Client: An exposed methionine sits in a loop of my target, a DUF2141 domain-containing protein from Alteromonadales, and a helix of my 71-residue minibinder lies against it.

The target is: MNKLQGLMFASMTLMATAAVADEGHELTVVVTGVSSAEGNIRAVLCQEDEQFPNVCEIRQVVPAAEGTVKIVFPDIPAGEYAFAAFHDANDDQRLNFSQNGMPAEGLIFSQDAMGRMGPPNFQDSAFELTDDQRILAAARYFE

The starting binder is: MMTPEEIMAELIRQIHQAREIPNSRERERAFARVRREIERAFAGKPAPRDHMLMILNYHFAFSGYGSDEQQ

Predicted complex (target, then binder):
Amino acid sequence: MNKLQGLMFASMTLMATAAVADEGHELTVVVTGVSSAEGNIRAVLCQEDEQFPNVCEIRQVVPAAEGTVKIVFPDIPAGEYAFAAFHDANDDQRLNFSQNGMPAEGLIFSQDAMGRMGPPNFQDSAFELTDDQRILAAARYFE
Amino acid sequence: MMTPEEIMAELIRQIHQAREIPNSRERERAFARVRREIERAFAGKPAPRDHMLMILNYHFAFSGYGSDEQQ
Repeated sequence: MNKLQGLMFASMTLMATAAVADEGHELTVVVTGVSSAEGNIRAVLCQEDEQFPNVCEIRQVVPAAEGTVKIVFPDIPAGEYAFAAFHDANDDQRLNFSQNGMPAEGLIFSQDAMGRMGPPNFQDSAFELTDDQRILAAARYFE
Repeated sequence: MMTPEEIMAELIRQIHQAREIPNSRERERAFARVRREIERAFAGKPAPRDHMLMILNYHFAFSGYGSDEQQ
């Protein structure tokens, strides 16, 4: 029975390594360049198979502060992620737009990624989470 | 016949209307329709086309965020 347990252990170790997702890590995103303390910063942490940044399961909301804001995601499995957020200054839970159609609120993307024709894609924003980790991301305003 | 500025203003209104659709599938279809209208309206005119597509793509970003809470 020990050989069967060893074989199942080897299989469970391989699957447990792939499924050690329940041993989550703490991701801290340090958002810089926040223009005001009005409202909240509303953030998503997306996996590759989600629609970055439109709809992602992992979300956080923190009060805005001028300058630097920390956003903490607890218990995140190791893997590849992309972070996105908007500075919801009027606290209506929506990204708002100027009369010319461009964003009226600050946007934040991991890797400080920039898209040519809109938000960056997942691949340009992606980072690996392998342990408790801190990343920096700058807020950008389109005024 | 509309001017390019009038066409852009009308397409921005359509983008705003699409963004307000609460049902996620209907909203995605509406955005896809507006994208096709942009491409048709500015066929052969890459600068205004790309500008309008950029506006559309920013409006699509986070478009599900607030709507999911109202469902």

Consultant: The structures and binding effects here all come from computation, not experiment.

Client: In the binder's third helix, F60 rests against target N54. What does F60I do?

Consultant: Predicted binding is improved, and this variant becomes the working design. I60 has no lasting target contact, so the benefit may be indirect. Binder I12, Y58 and F62 gain contacts with target N100, F97 and L95, respectively, while F62 leaves target A84 and A85, and binder E28 loses its hydrogen bond to target Q51.

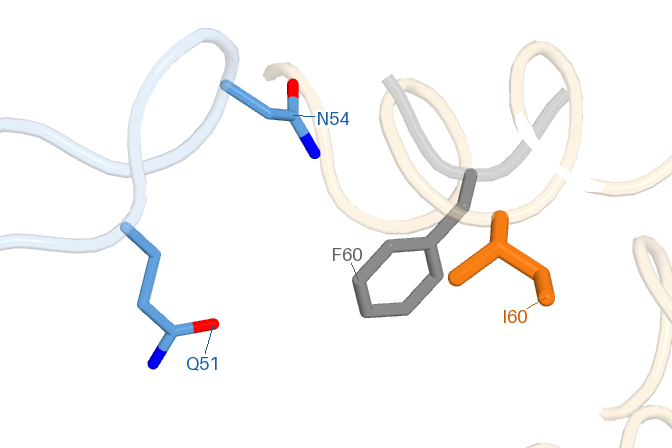
F60I near target Q51 and N54, with the old side chain gray, the new one orange and target residues blue. Each close-up shows one of several predicted models, with close polar atoms joined by dashes; a bond that most other predictions lack is treated as absent in the text.

Client: Binder I12, in the first helix, now touches target N100. What about I12Q?

Consultant: It is predicted to be neutral, so I12 stays. Glutamine hydrogen-bonds to the backbone of target Q99, perhaps an even trade for the lost packing.

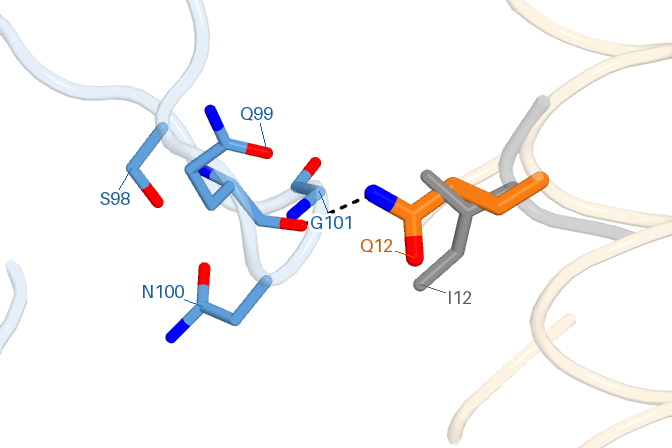
I12Q beside target S98, Q99, N100 and G101.

Client: Binder Y58, in the third helix, lies among target F97, M102, P103, L107, G118, P119 and F142. How does Y58I fare?

Consultant: Predicted affinity falls sharply. Isoleucine keeps target F97, P103 and P119 and adds M114, but misses the rest. In this background, the smaller side chain probably underfills a largely nonpolar pocket.

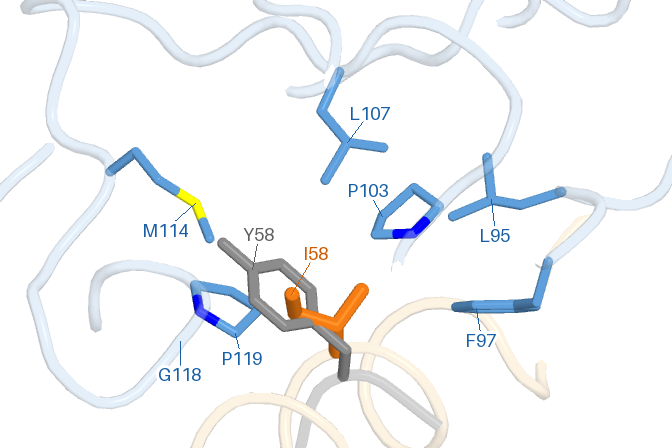
Y58I among target F97, P103, L107, M114 and P119.

Client: First-helix E20 forms a salt bridge with target R94, while third-helix A61 touches target P53 and P119 and hydrogen-bonds through its backbone to N54. What of E20M+A61K?

Consultant: This variant comes out far behind. M20 has no stable contact, while K61 keeps alanine's partners and adds a hydrogen bond to the backbone of target F52. The lost salt bridge or a bulky charge beside the prolines could be responsible.

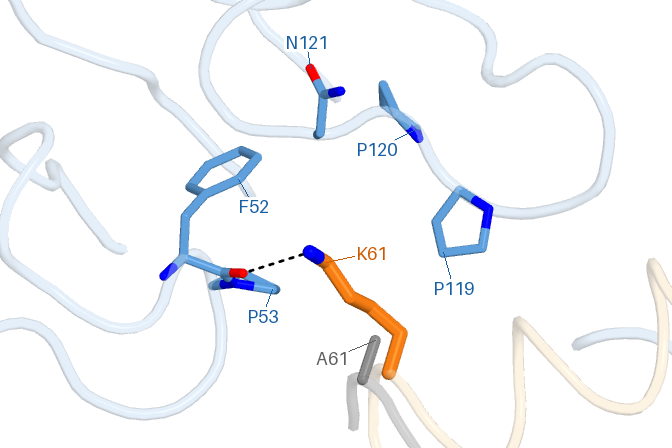
A61K beside target F52, P53 and P119.

Client: Third-helix F62 touches target P53, L95 and L107. Y65, in the following binder loop, touches target R42, N54 and F86, with a backbone hydrogen bond to N54. And F62Y+Y65P?

Consultant: Predicted affinity rises, and both replacements join F60I in the working design. Y62 sits against target P53, N54, L95 and P119, and P65 meets target V55. Tyrosine preserves the ring and proline may stiffen the loop, but this variant cannot separate their effects.

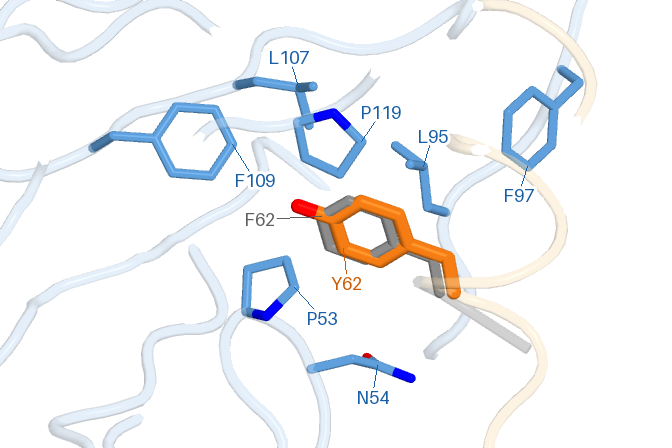
F62Y among target P53, N54, L95 and P119.

Client: Binder I55, in the third helix, leans on target G101. What happens with I55N?

Consultant: It is predicted to weaken binding. Asparagine still touches target G101 and hydrogen-bonds to the backbone there and at N100. Those bonds may not repay the cost of stripping water from an amide.

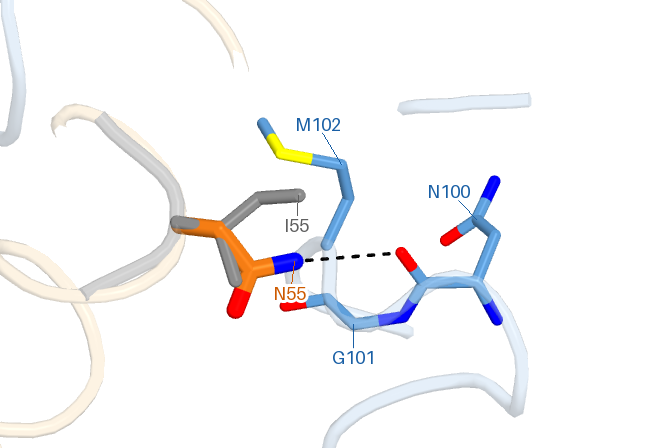
I55N against target N100, G101 and M102.

Client: Binder Y62 contacts target P53, N54, L95 and P119. Suppose it reverts, with Y62F?

Consultant: Predicted binding is essentially unchanged, and Y62 stays. Phenylalanine keeps all those partners except P119. The hydroxyl seems dispensable, which points to Y65P as the likelier source of the earlier gain.

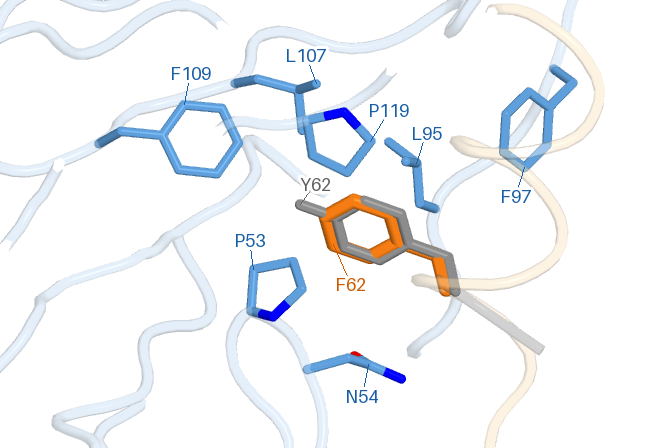
Y62F among target P53, N54, L95 and P119.

Client: And Y62I, starting from those same contacts?

Consultant: That is predicted to be strongly deleterious. Isoleucine touches target F97 and makes a backbone hydrogen bond to N54, but loses the ring's packing. Binder R19, Y58 and H59 also lose contacts. A short, branched side chain apparently cannot stand in for the flat ring.

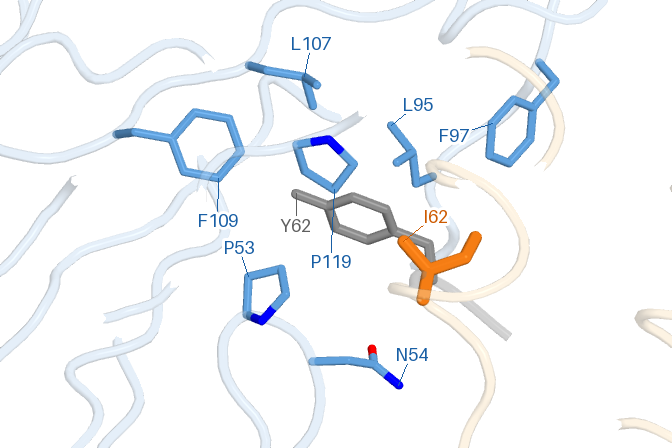
Y62I with target P53, N54, L95, F97 and P119.

Client: In the binder's third helix, L53 lies on the exposed target methionine, M117, and A61 on target P53 and P119. What does L53A+A61S give?

Consultant: Predicted binding is greatly reduced, and the binder shifts position. A53 only grazes target M117, while S61 loses target P53 and makes a backbone hydrogen bond to N54. Lost nonpolar packing at either position could explain it.

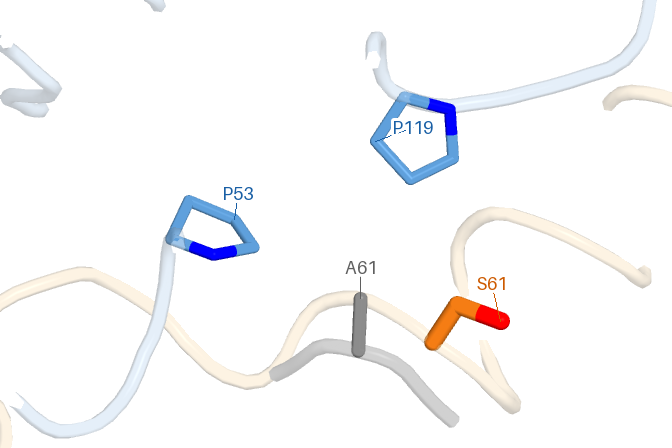
A61S beside target P53 and P119.

Client: Y62Q+S63L replaces the ring by the target prolines and a binder loop serine that just brushes target N54. How does it compare?

Consultant: It comes out far behind in the prediction. Q62 and L63 each hardly reach target N54, and binder A61 loses target P53. Removing the ring is a plausible cause, given Y62I, though S63L may contribute.

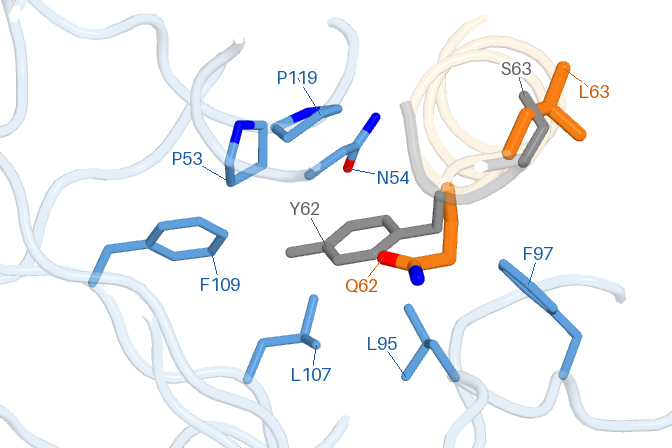
Y62Q+S63L near target P53, N54, L95 and P119.

Client: First-helix R19 touches target F97, hydrogen-bonds to the L95 backbone and sits near R94, which is also positive. Binder Y58 occupies its pocket around target P103 and L107. What about R19Y+Y58I?

Consultant: The pair is predicted to be neutral and is not kept. Y19 retains arginine's contacts and adds packing and a backbone hydrogen bond with target R94, while I58 again misses target M102 and L107. Better packing and less repulsion at binder position 19 may offset the smaller side chain, although the working design also differs from the one Y58I faces alone.

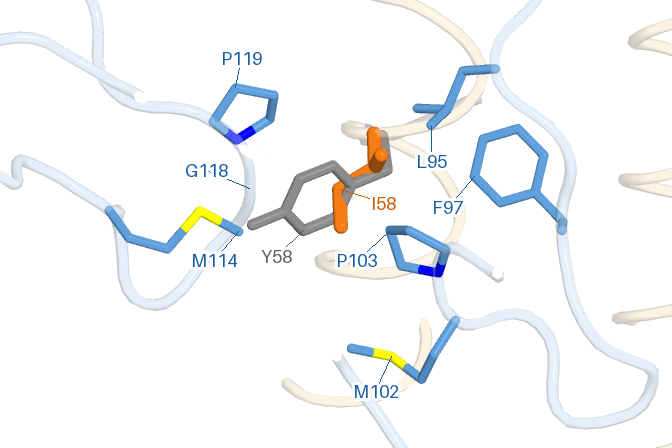
Y58I, from R19Y+Y58I, among target F97, P103, M114, G118 and P119.

Client: R19Q+I55M changes that same arginine and the isoleucine on target G101. Where does it land?

Consultant: Predicted affinity falls. Q19 keeps target F97 but loses the bond to L95, while M55 touches target G101 and M102. The lost bond or methionine's flexibility might outweigh the relief of repulsion.

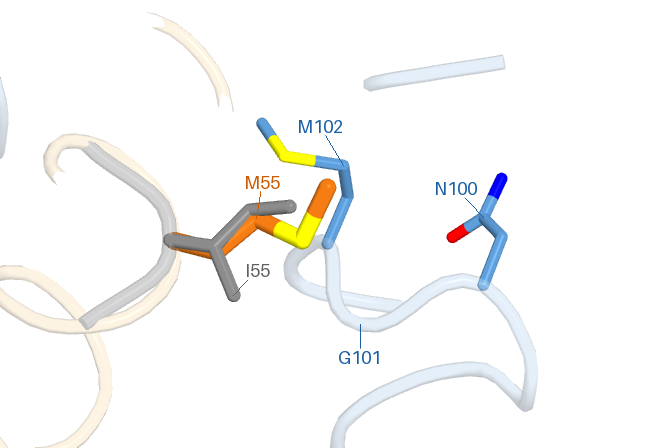
I55M against target N100, G101 and M102.

Client: And R19D+Y58W, again replacing the arginine near target R94 and the pocket tyrosine?

Consultant: It comes out about level, so the working design stands. D19 only skims target R94 and F97, with no salt bridge. W58 loses target M102 but reaches F109 and F142. The pocket seems to accept a larger ring, though opposing effects could be cancelling.

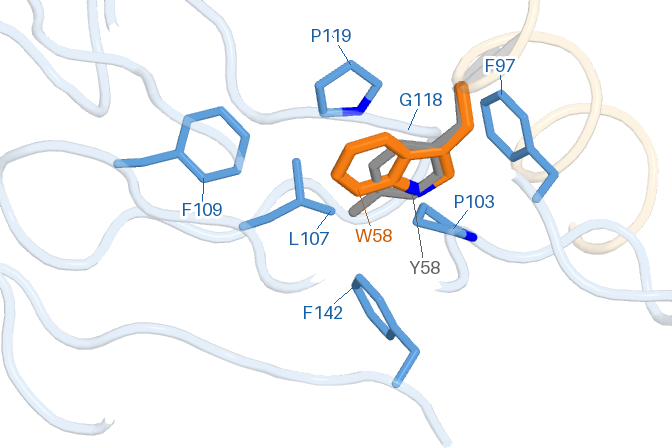
Y58W among target F97, P103, L107, F109 and F142.

Client: Binder Y58 touches target F97, M102, P103, L107, G118 and P119. What does Y58F do alone?

Consultant: Predicted binding is about the same, and Y58 remains. Phenylalanine holds every partner but M102, suggesting that the ring matters more than its hydroxyl.

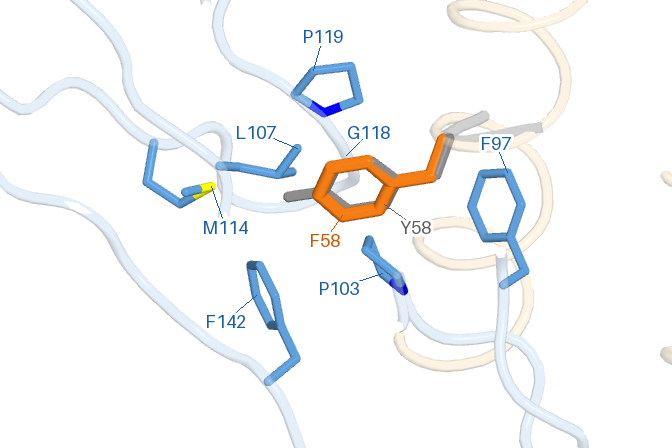
Y58F among target F97, P103, L107, G118 and P119.

Client: What about I12H+Y62V, with binder I12 on target N100 and binder Y62 on target P53, N54, L95 and P119?

Consultant: Predicted affinity falls steeply. No reliable bound arrangement emerges, so contacts cannot explain the result. It fits the other variants lacking this ring, but I12H may share responsibility.

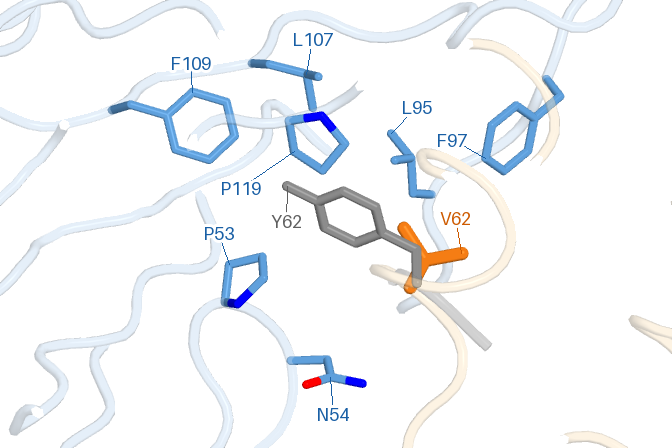
Y62V with target P53, N54, L95 and P119.

Client: Binder A61 sits against target P53 and P119, and binder S63 lightly meets target N54. How does A61N+S63Q do?

Consultant: It is predicted to weaken binding greatly. Both new residues make backbone hydrogen bonds to target N54, and Q63 also rests against it. However, N61 loses target P53, and binder R19, Y58 and Y62 each lose a partner despite gains elsewhere. A larger polar residue may fit poorly by the prolines, though its effect is not isolated.

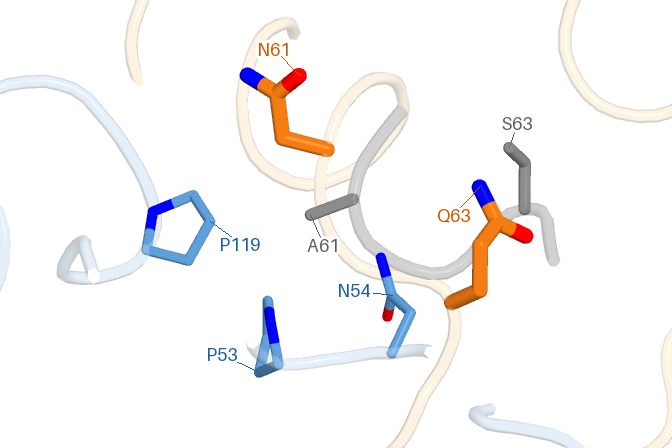
A61N+S63Q beside target P53, N54 and P119.

Client: Which design is best overall?

Consultant: F60I+F62Y+Y65P, which comes out far ahead of the start in the prediction and has a confidently modelled interface.

Its sequence is: MMTPEEIMAELIRQIHQAREIPNSRERERAFARVRREIERAFAGKPAPRDHMLMILNYHIAYSGPGSDEQQ

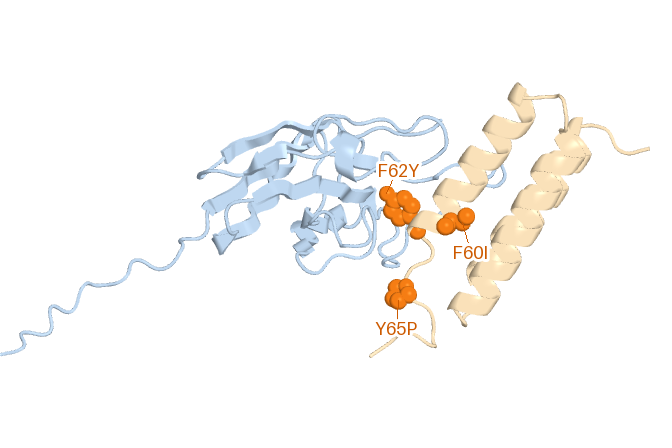
The whole final complex, with the target pale blue, the binder pale orange and the side chains of F60I+F62Y+Y65P as orange spheres.

Client: So what does this target want from a binder?

Consultant: The predictions favor a helix laying nonpolar side chains against the target's loops. Binder position 62 wants tyrosine or phenylalanine by target P53 and L95. Binder position 58 prefers an aromatic ring among target F97, P103 and L107, with isoleucine breaking even only alongside R19Y. In the binder, isoleucine is favored over phenylalanine at 60, and probably proline over tyrosine at 65.

They also favor keeping binder I55 on target G101. Less certainly, since the evidence comes from paired replacements, they support a small A61 by the target prolines, L53 on target M117 and E20 paired with target R94. Binder positions 12 and 19 appear to allow some variety. Avoid removing the ring at 62 or trading snug nonpolar contacts at 55 and 61 for polar side chains, even when the model shows new hydrogen bonds.